# Substitutions in a nanobody directed at a DUF3788 domain-containing protein

Target, a DUF3788 domain-containing protein from Bacillota: MYERMLDKAYQPTFDEFTVYCGNTREMFLNLDRFLTGELRSDKLLRFPYGNKYGWGYKYSIKSKHICDVFAEKDAFTVMIKLDNKRFESIYNDLLQYTREFIDYKYPCGDGGWIHYRVLSKEHMEDIKLILNKKVKPF

Starting nanobody, numbered sequentially along the chain: QWQLVESGGGLVQAGGSLRLSCTASGFTLRRYEVGWYRQTAGNEREWVAFILPRGSATYADSVKGRFTISRDNAKNTVYLQMNSLKPEDTAVYYCAAENGPPYVDSHWGQGTPVTVSS

Computed backbone of the complex, before any changes:
């Protein structure tokens, strides 16, 4: 469905990664600045799930995993886990699009994983709310 | 054995309408995210519309207000209603489906051609 960067033998540069996002390039650049600047995370390019998701950036604060972002043609996916209480605290403020990902999250501990596909500016607003809830004091 | 099949393409005058269908066989679309894509000769495939399992939809700017994606899980089918068609909408239209975690599985259709004449 989405065309991902699936060649493990060819490690992309940051610029190549952002170009691959196509129409969402500026949204990804905005997200990267938010993650590294405002949330003060570090990023690491990796190939963690074989040919399912391809190349992505892991964002972390020290040893705490924040999210992974995978480049897709004209899109990107933010892979993030959050606990149920934090999801519930923002649920009614989110788009129906975003609430569907939360409704179908992959359960893990007291929360779950979402593979949130960003296609528009409205999606960017929601993923930033989710990231703030994960990182900032609750 | 598992297939997506597009139908409903053809020739239409500018300003006209078509409804494309994307029907799955061998698997159930209910939990799948489904997208429509289009491709003109010599160009890369572009995204058109996207629908989640419960019906939340997103559109490319070029088709907003003219195209509507919908799903009928009882018929195992996703539709693209294309209104106010323009010559620039001429393309081969593809549907694709992907289920979510924990096991990502993707399917592509073979495409249905749409020609919009002026």

However plausible they seem, all structures and binding effects described here were computed rather than measured.

## CDR2 and the base of CDR3

The first variant, G55Y, placed a tyrosine in CDR2, where the binder's Gly55 only grazed target Glu100. It was predicted to bind far worse than the starting design, and no reliable model of the complex emerged. Glycine permits backbone angles that other residues adopt poorly, so the loop may have depended on it for its shape.

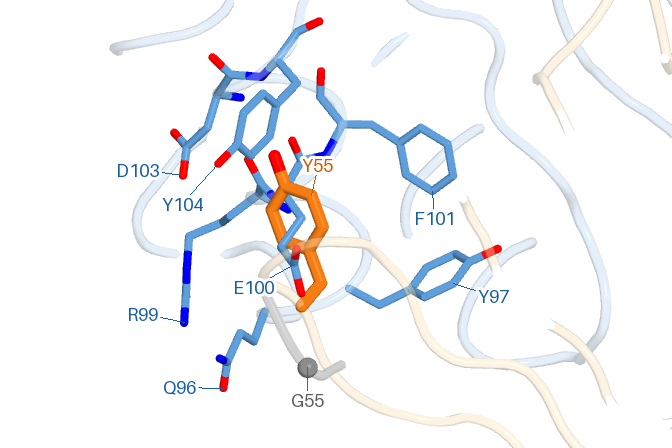
G55Y near target Glu100 and Tyr104, with the old residue in gray, the new side chain in orange and target residues in blue. Throughout, dashed lines are the polar contacts of just the one model drawn; the text goes by what most predictions agree on, which may be fewer bonds.

S106G removed the side chain of Ser106, a CDR3 residue with no persistent contact with the target. The substitution was predicted to be strongly deleterious and left the binding mode uncertain. The contacts did not explain this, although a glycine may have loosened the base of the loop.

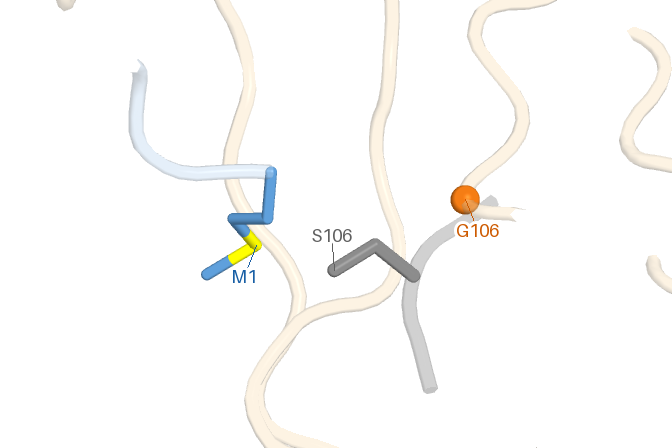
S106G beside target Met1.

In CDR2, L52I exchanged a leucine for its isomer at a position resting against target Tyr97, Glu100 and Phe101. Binding was predicted to be much worse, with no dependable placement of the nanobody. Isoleucine is similarly hydrophobic but branches closer to the backbone, which suggested that side-chain shape mattered here.

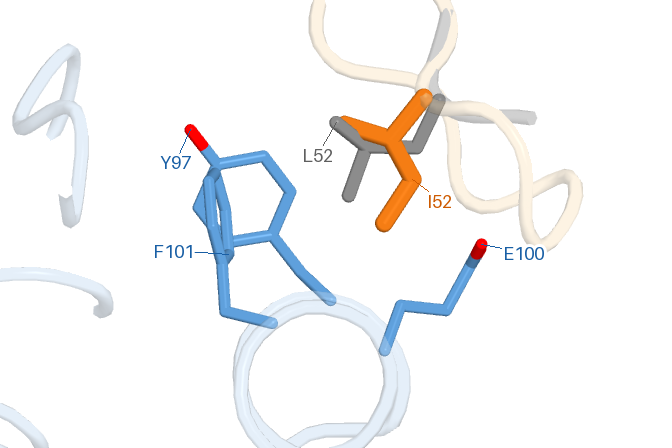
L52I with target Tyr97, Glu100 and Phe101.

R54W replaced a CDR2 arginine that lay along target Glu100 and Tyr104, hydrogen bonding to the former through its backbone and to the latter through its side chain. This variant was predicted to bind far worse, and its contacts could not be assigned with confidence. A rigid indole probably could not reproduce the flexible stem and polar tip of arginine.

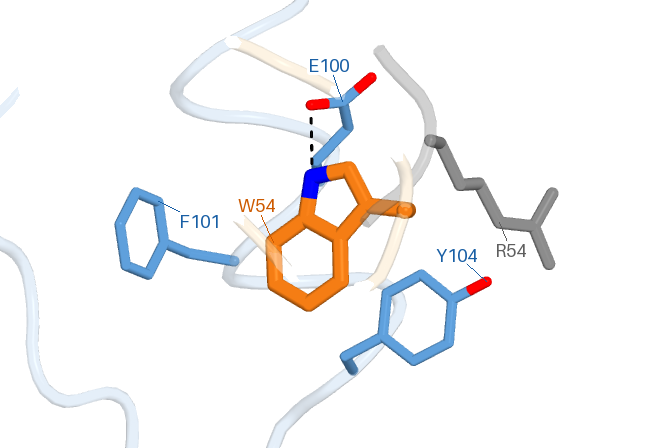
R54W with target Glu100, Phe101 and Tyr104.

S56Y enlarged the binder's Ser56, which sat against target Gln96 and Glu100 and hydrogen bonded to Glu100 through both backbone and hydroxyl. The change was predicted to be highly deleterious and gave no trustworthy complex. Tyrosine carries its hydroxyl much farther out, probably too far to preserve this close approach.

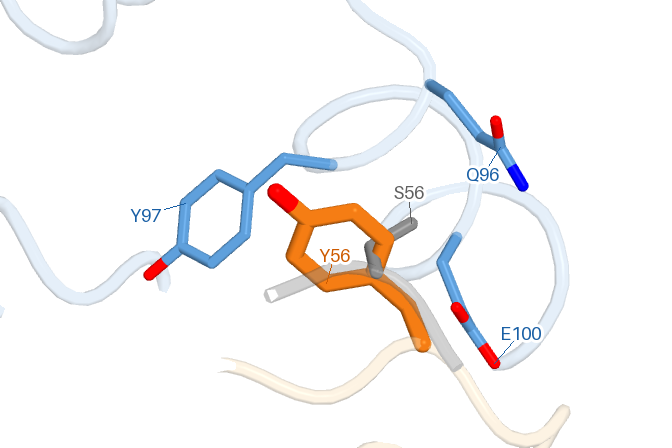
S56Y with target Gln96, Tyr97 and Glu100.

## The CDR1 and CDR3 margins and the CDR2 face

E33A+V104G trimmed two peripheral side chains: Glu33 in CDR1 brushed target Tyr2 and Phe101, while Val104 in CDR3 brushed target Arg4 and Lys52. The pair was predicted to be neutral, so the starting design remained the current lead. Ala33 made no lasting contact, Gly104 stayed marginally in touch with target Lys52, and framework Arg45 gained a salt bridge to target Glu3. Either both substitutions mattered little or their effects cancelled.

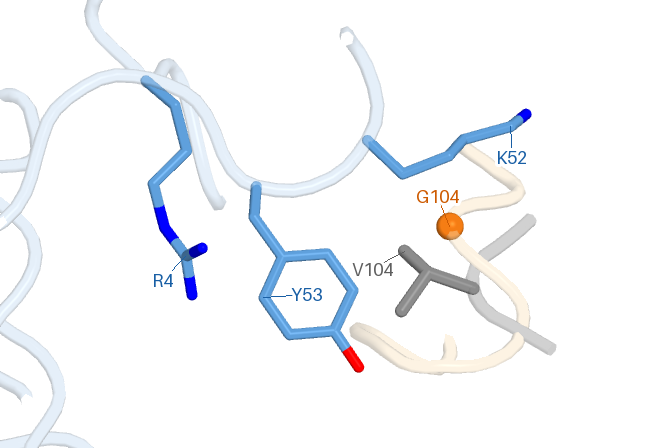
V104G, from E33A+V104G, with target Arg4, Lys52 and Tyr53.

S56H put an imidazole in place of the serine hydroxyl that bonded to target Glu100. The variant was predicted to bind much worse, and its position on the target was unresolved. Histidine, like tyrosine, can form hydrogen bonds, so the likelier obstacle in both cases was the bulk of a ring.

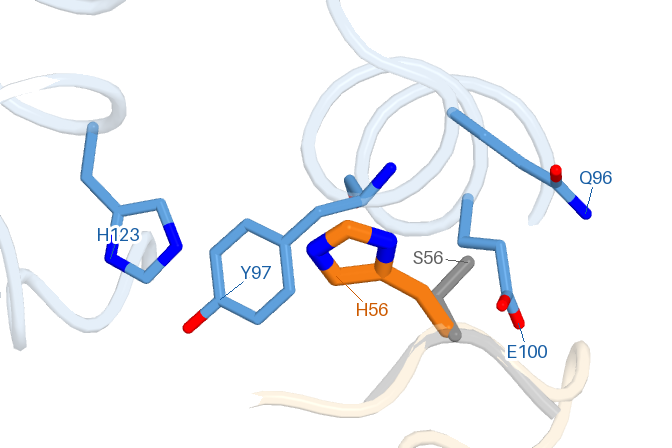
S56H with target Gln96, Tyr97, Glu100 and His123.

L52E introduced a carboxylate where the binder's Leu52 met target Tyr97, Glu100 and Phe101. It was predicted to be deleterious, though less so than L52I, and yielded no reliable structure. A negative charge would be expected to sit poorly among aromatic rings and beside another glutamate. Together, the two variants suggested a preference for both the shape and the nonpolar character of leucine.

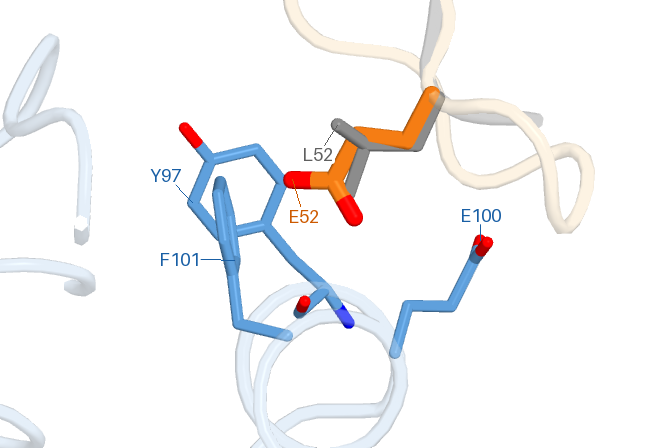
L52E with target Tyr97, Glu100 and Phe101.

G55R added a positive side chain at the CDR2 glycine that skirted target Glu100. Binding was predicted to be far worse. With no credible model of the complex, there was no evidence for a salt bridge to that glutamate. The similar results with tyrosine and arginine pointed to a need for glycine's small size or backbone freedom.

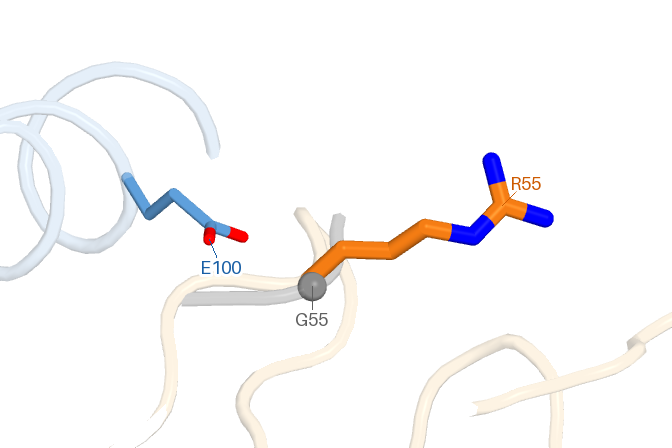
G55R beside target Glu100.

V104G, made alone, removed the CDR3 valine that lightly touched target Arg4 and Lys52. It was predicted to be beneficial, and the variant became the current lead. Gly104 had no stable contact of its own, but hydrogen bonds appeared from binder Ser56 to the backbone of target Gln96, from binder Thr58 to target Glu122, and from binder Glu98 to the backbone of target Met1. Meanwhile, binder Phe50 lost contact with target Tyr97. The glycine may have let the nanobody settle differently, and the comparison implied that E33A had offset this benefit in the earlier pair.

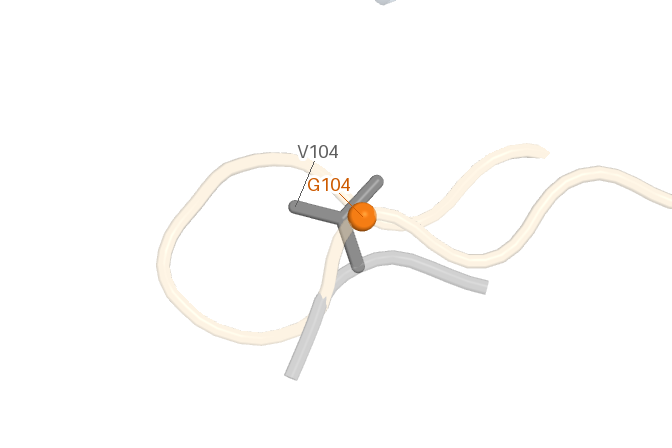
V104G, with no target residue near enough to be drawn.

## CDR2 along the target helices

T58Y replaced the binder's Thr58, which in the current lead leaned on target Tyr97 and His123 and hydrogen bonded to target Glu122 and His123. The substitution was predicted to be strongly deleterious, with no well-defined binding mode. The short threonine apparently suited a confined, partly polar site that could not accommodate an aromatic ring.

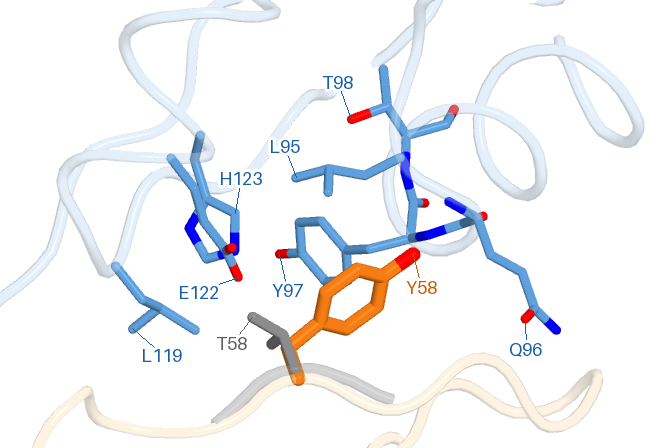
T58Y with target Tyr97, Leu119, Glu122 and His123.

F50W+R54K combined two conservative changes in CDR2. Phe50 had contacted target Arg117 and Leu119, while Arg54 lay against target Glu100 and Tyr104, its backbone bonded to Glu100. The variant was predicted to bind far worse than the current lead. Trp50 kept target Leu119 but traded Arg117 for Met1 and Tyr2, and Lys54 retained the arginine's contacts while adding a salt bridge to target Asp103.

Other contacts also appeared, including a salt bridge from framework Glu44 to target Lys73. However, binder Ser56 lost its packing against target Gln96 and Glu100 and its bond to the Gln96 backbone. That disturbance may have outweighed the gains, although neither substitution could be blamed individually.

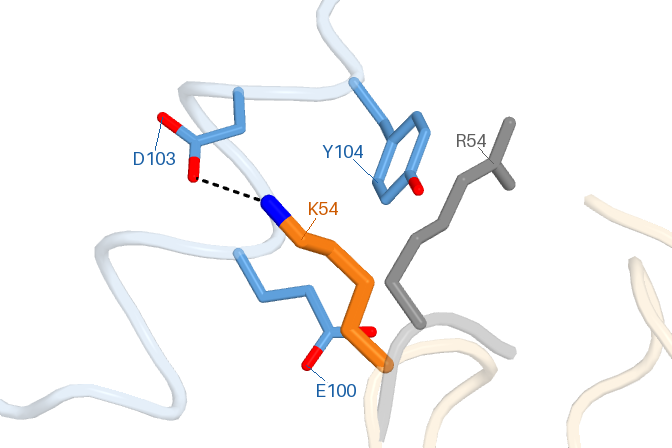
R54K, from F50W+R54K, with target Glu100, Asp103 and Tyr104.

R54L substituted a shorter, nonpolar residue for the arginine lying across target Glu100 and Tyr104. It was predicted to be highly deleterious, and the nanobody could not be placed reliably. Alongside the tryptophan and lysine variants, this suggested that the site favored the reach and flat guanidinium group of arginine.

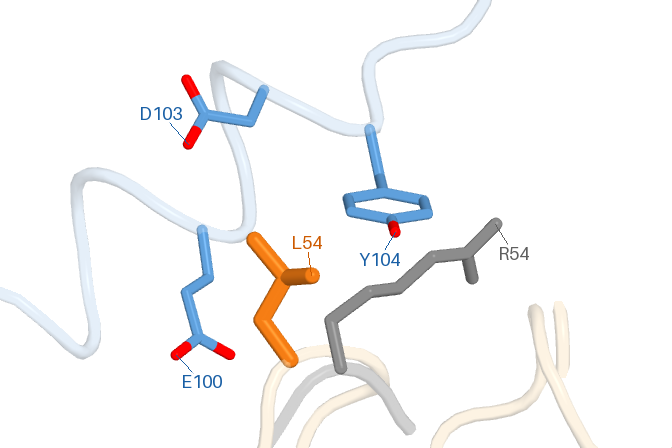
R54L with target Glu100, Asp103 and Tyr104.

## The CDR3 apex and the other loops

G100P introduced a proline into CDR3, where Gly100 made only glancing contact with target Tyr2. This variant was predicted to bind better and became the current lead, retaining V104G. The proline ring rested against target Tyr2, so the benefit plausibly came from added nonpolar contact, perhaps helped by a stiffer loop.

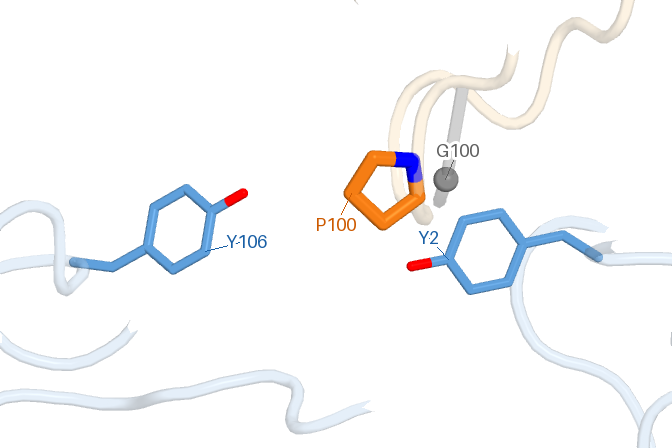
G100P with target Tyr2 and Tyr106.

T58W+P102Y placed aromatic residues in CDR2 and CDR3. The binder's Thr58 had touched target Tyr97 and hydrogen bonded to target Glu122 and His123, while its Pro102 lay against target Lys52. The combination was predicted to be strongly deleterious and produced no dependable complex. Crowding at position 58 would agree with T58Y, but the effect of P102Y could not be separated.

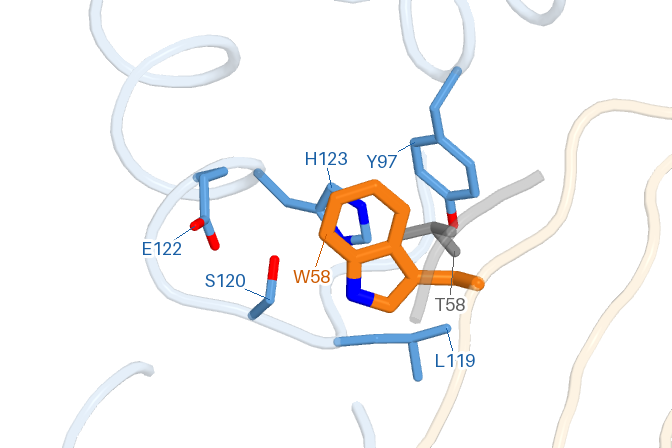
T58W, from T58W+P102Y, with target Tyr97, Leu119, Glu122 and His123.

E33N+P100R altered two binder residues that both lay against target Tyr2 in the current lead, with Glu33 also hydrogen bonding to it. The variant was predicted to bind better, and both substitutions were carried forward. Asn33 had no persistent contact, whereas Arg100 extended along target Tyr104 and Tyr106, hydrogen bonding to the backbone of the first and the side chain of the second.

Nearby, binder Pro101 gained a backbone hydrogen bond to target Tyr106 and exchanged contact with target Arg4 for His115, and binder Pro102 also met Tyr106. Framework Tyr37 and Trp108 lost their contacts with target Met1. The long arginine may have drawn CDR3 toward the tyrosine pair, but neither substitution was tested alone, so the benefit belonged to the combination.

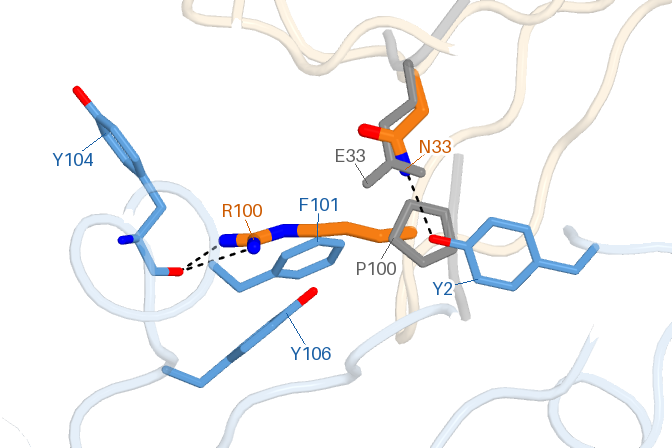
E33N+P100R with target Tyr2, Phe101, Tyr104 and Tyr106.

## The interface as a whole

The best design of the series carried E33N+G100R+V104G relative to the starting nanobody. It was predicted to bind far better than the start, with a confidently modelled interface.

Its sequence was: QWQLVESGGGLVQAGGSLRLSCTASGFTLRRYNVGWYRQTAGNEREWVAFILPRGSATYADSVKGRFTISRDNAKNTVYLQMNSLKPEDTAVYYCAAENRPPYGDSHWGQGTPVTVSS

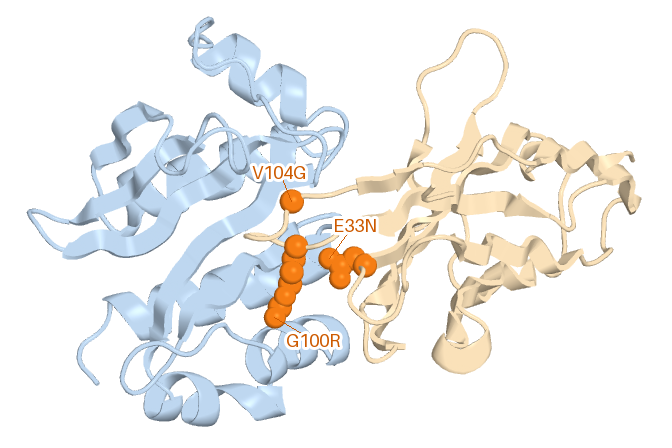
The whole final complex, with the target in pale blue, the binder in pale orange and side chains that differ from the start as orange spheres.

The predictions favored a CDR2 closely fitted to the target helix bearing Gln96, Tyr97, Glu100, Phe101 and Tyr104. On the binder, this meant a nonpolar leucine at 52, an arginine at 54, a glycine at 55 and small hydroxyl-bearing residues at 56 and 58, with Ser56 bonding to target Gln96 and Glu100, and Thr58 to target Glu122 and His123. In the final model, the binder's aromatic Trp47 and Phe50 also covered target Leu119, and its Lys64 and Glu98 formed salt bridges with target Glu122 and Arg117, respectively, although none of these was varied alone.

In CDR3, the predictions favored glycine at 104 and a side chain at 100 able to reach a target tyrosine: proline against Tyr2 or, better when paired with binder Asn33, arginine against Tyr104 and Tyr106. They also favored keeping the binder's Ser106, which in the final model joined Gly104 and Asp105 in hydrogen bonding to the backbone of target Met1. The binder changes they argued against were rings at 56 or 58, isoleucine or a negative charge at 52, hydrophobic replacements at 54, large side chains at 55 and glycine at 106.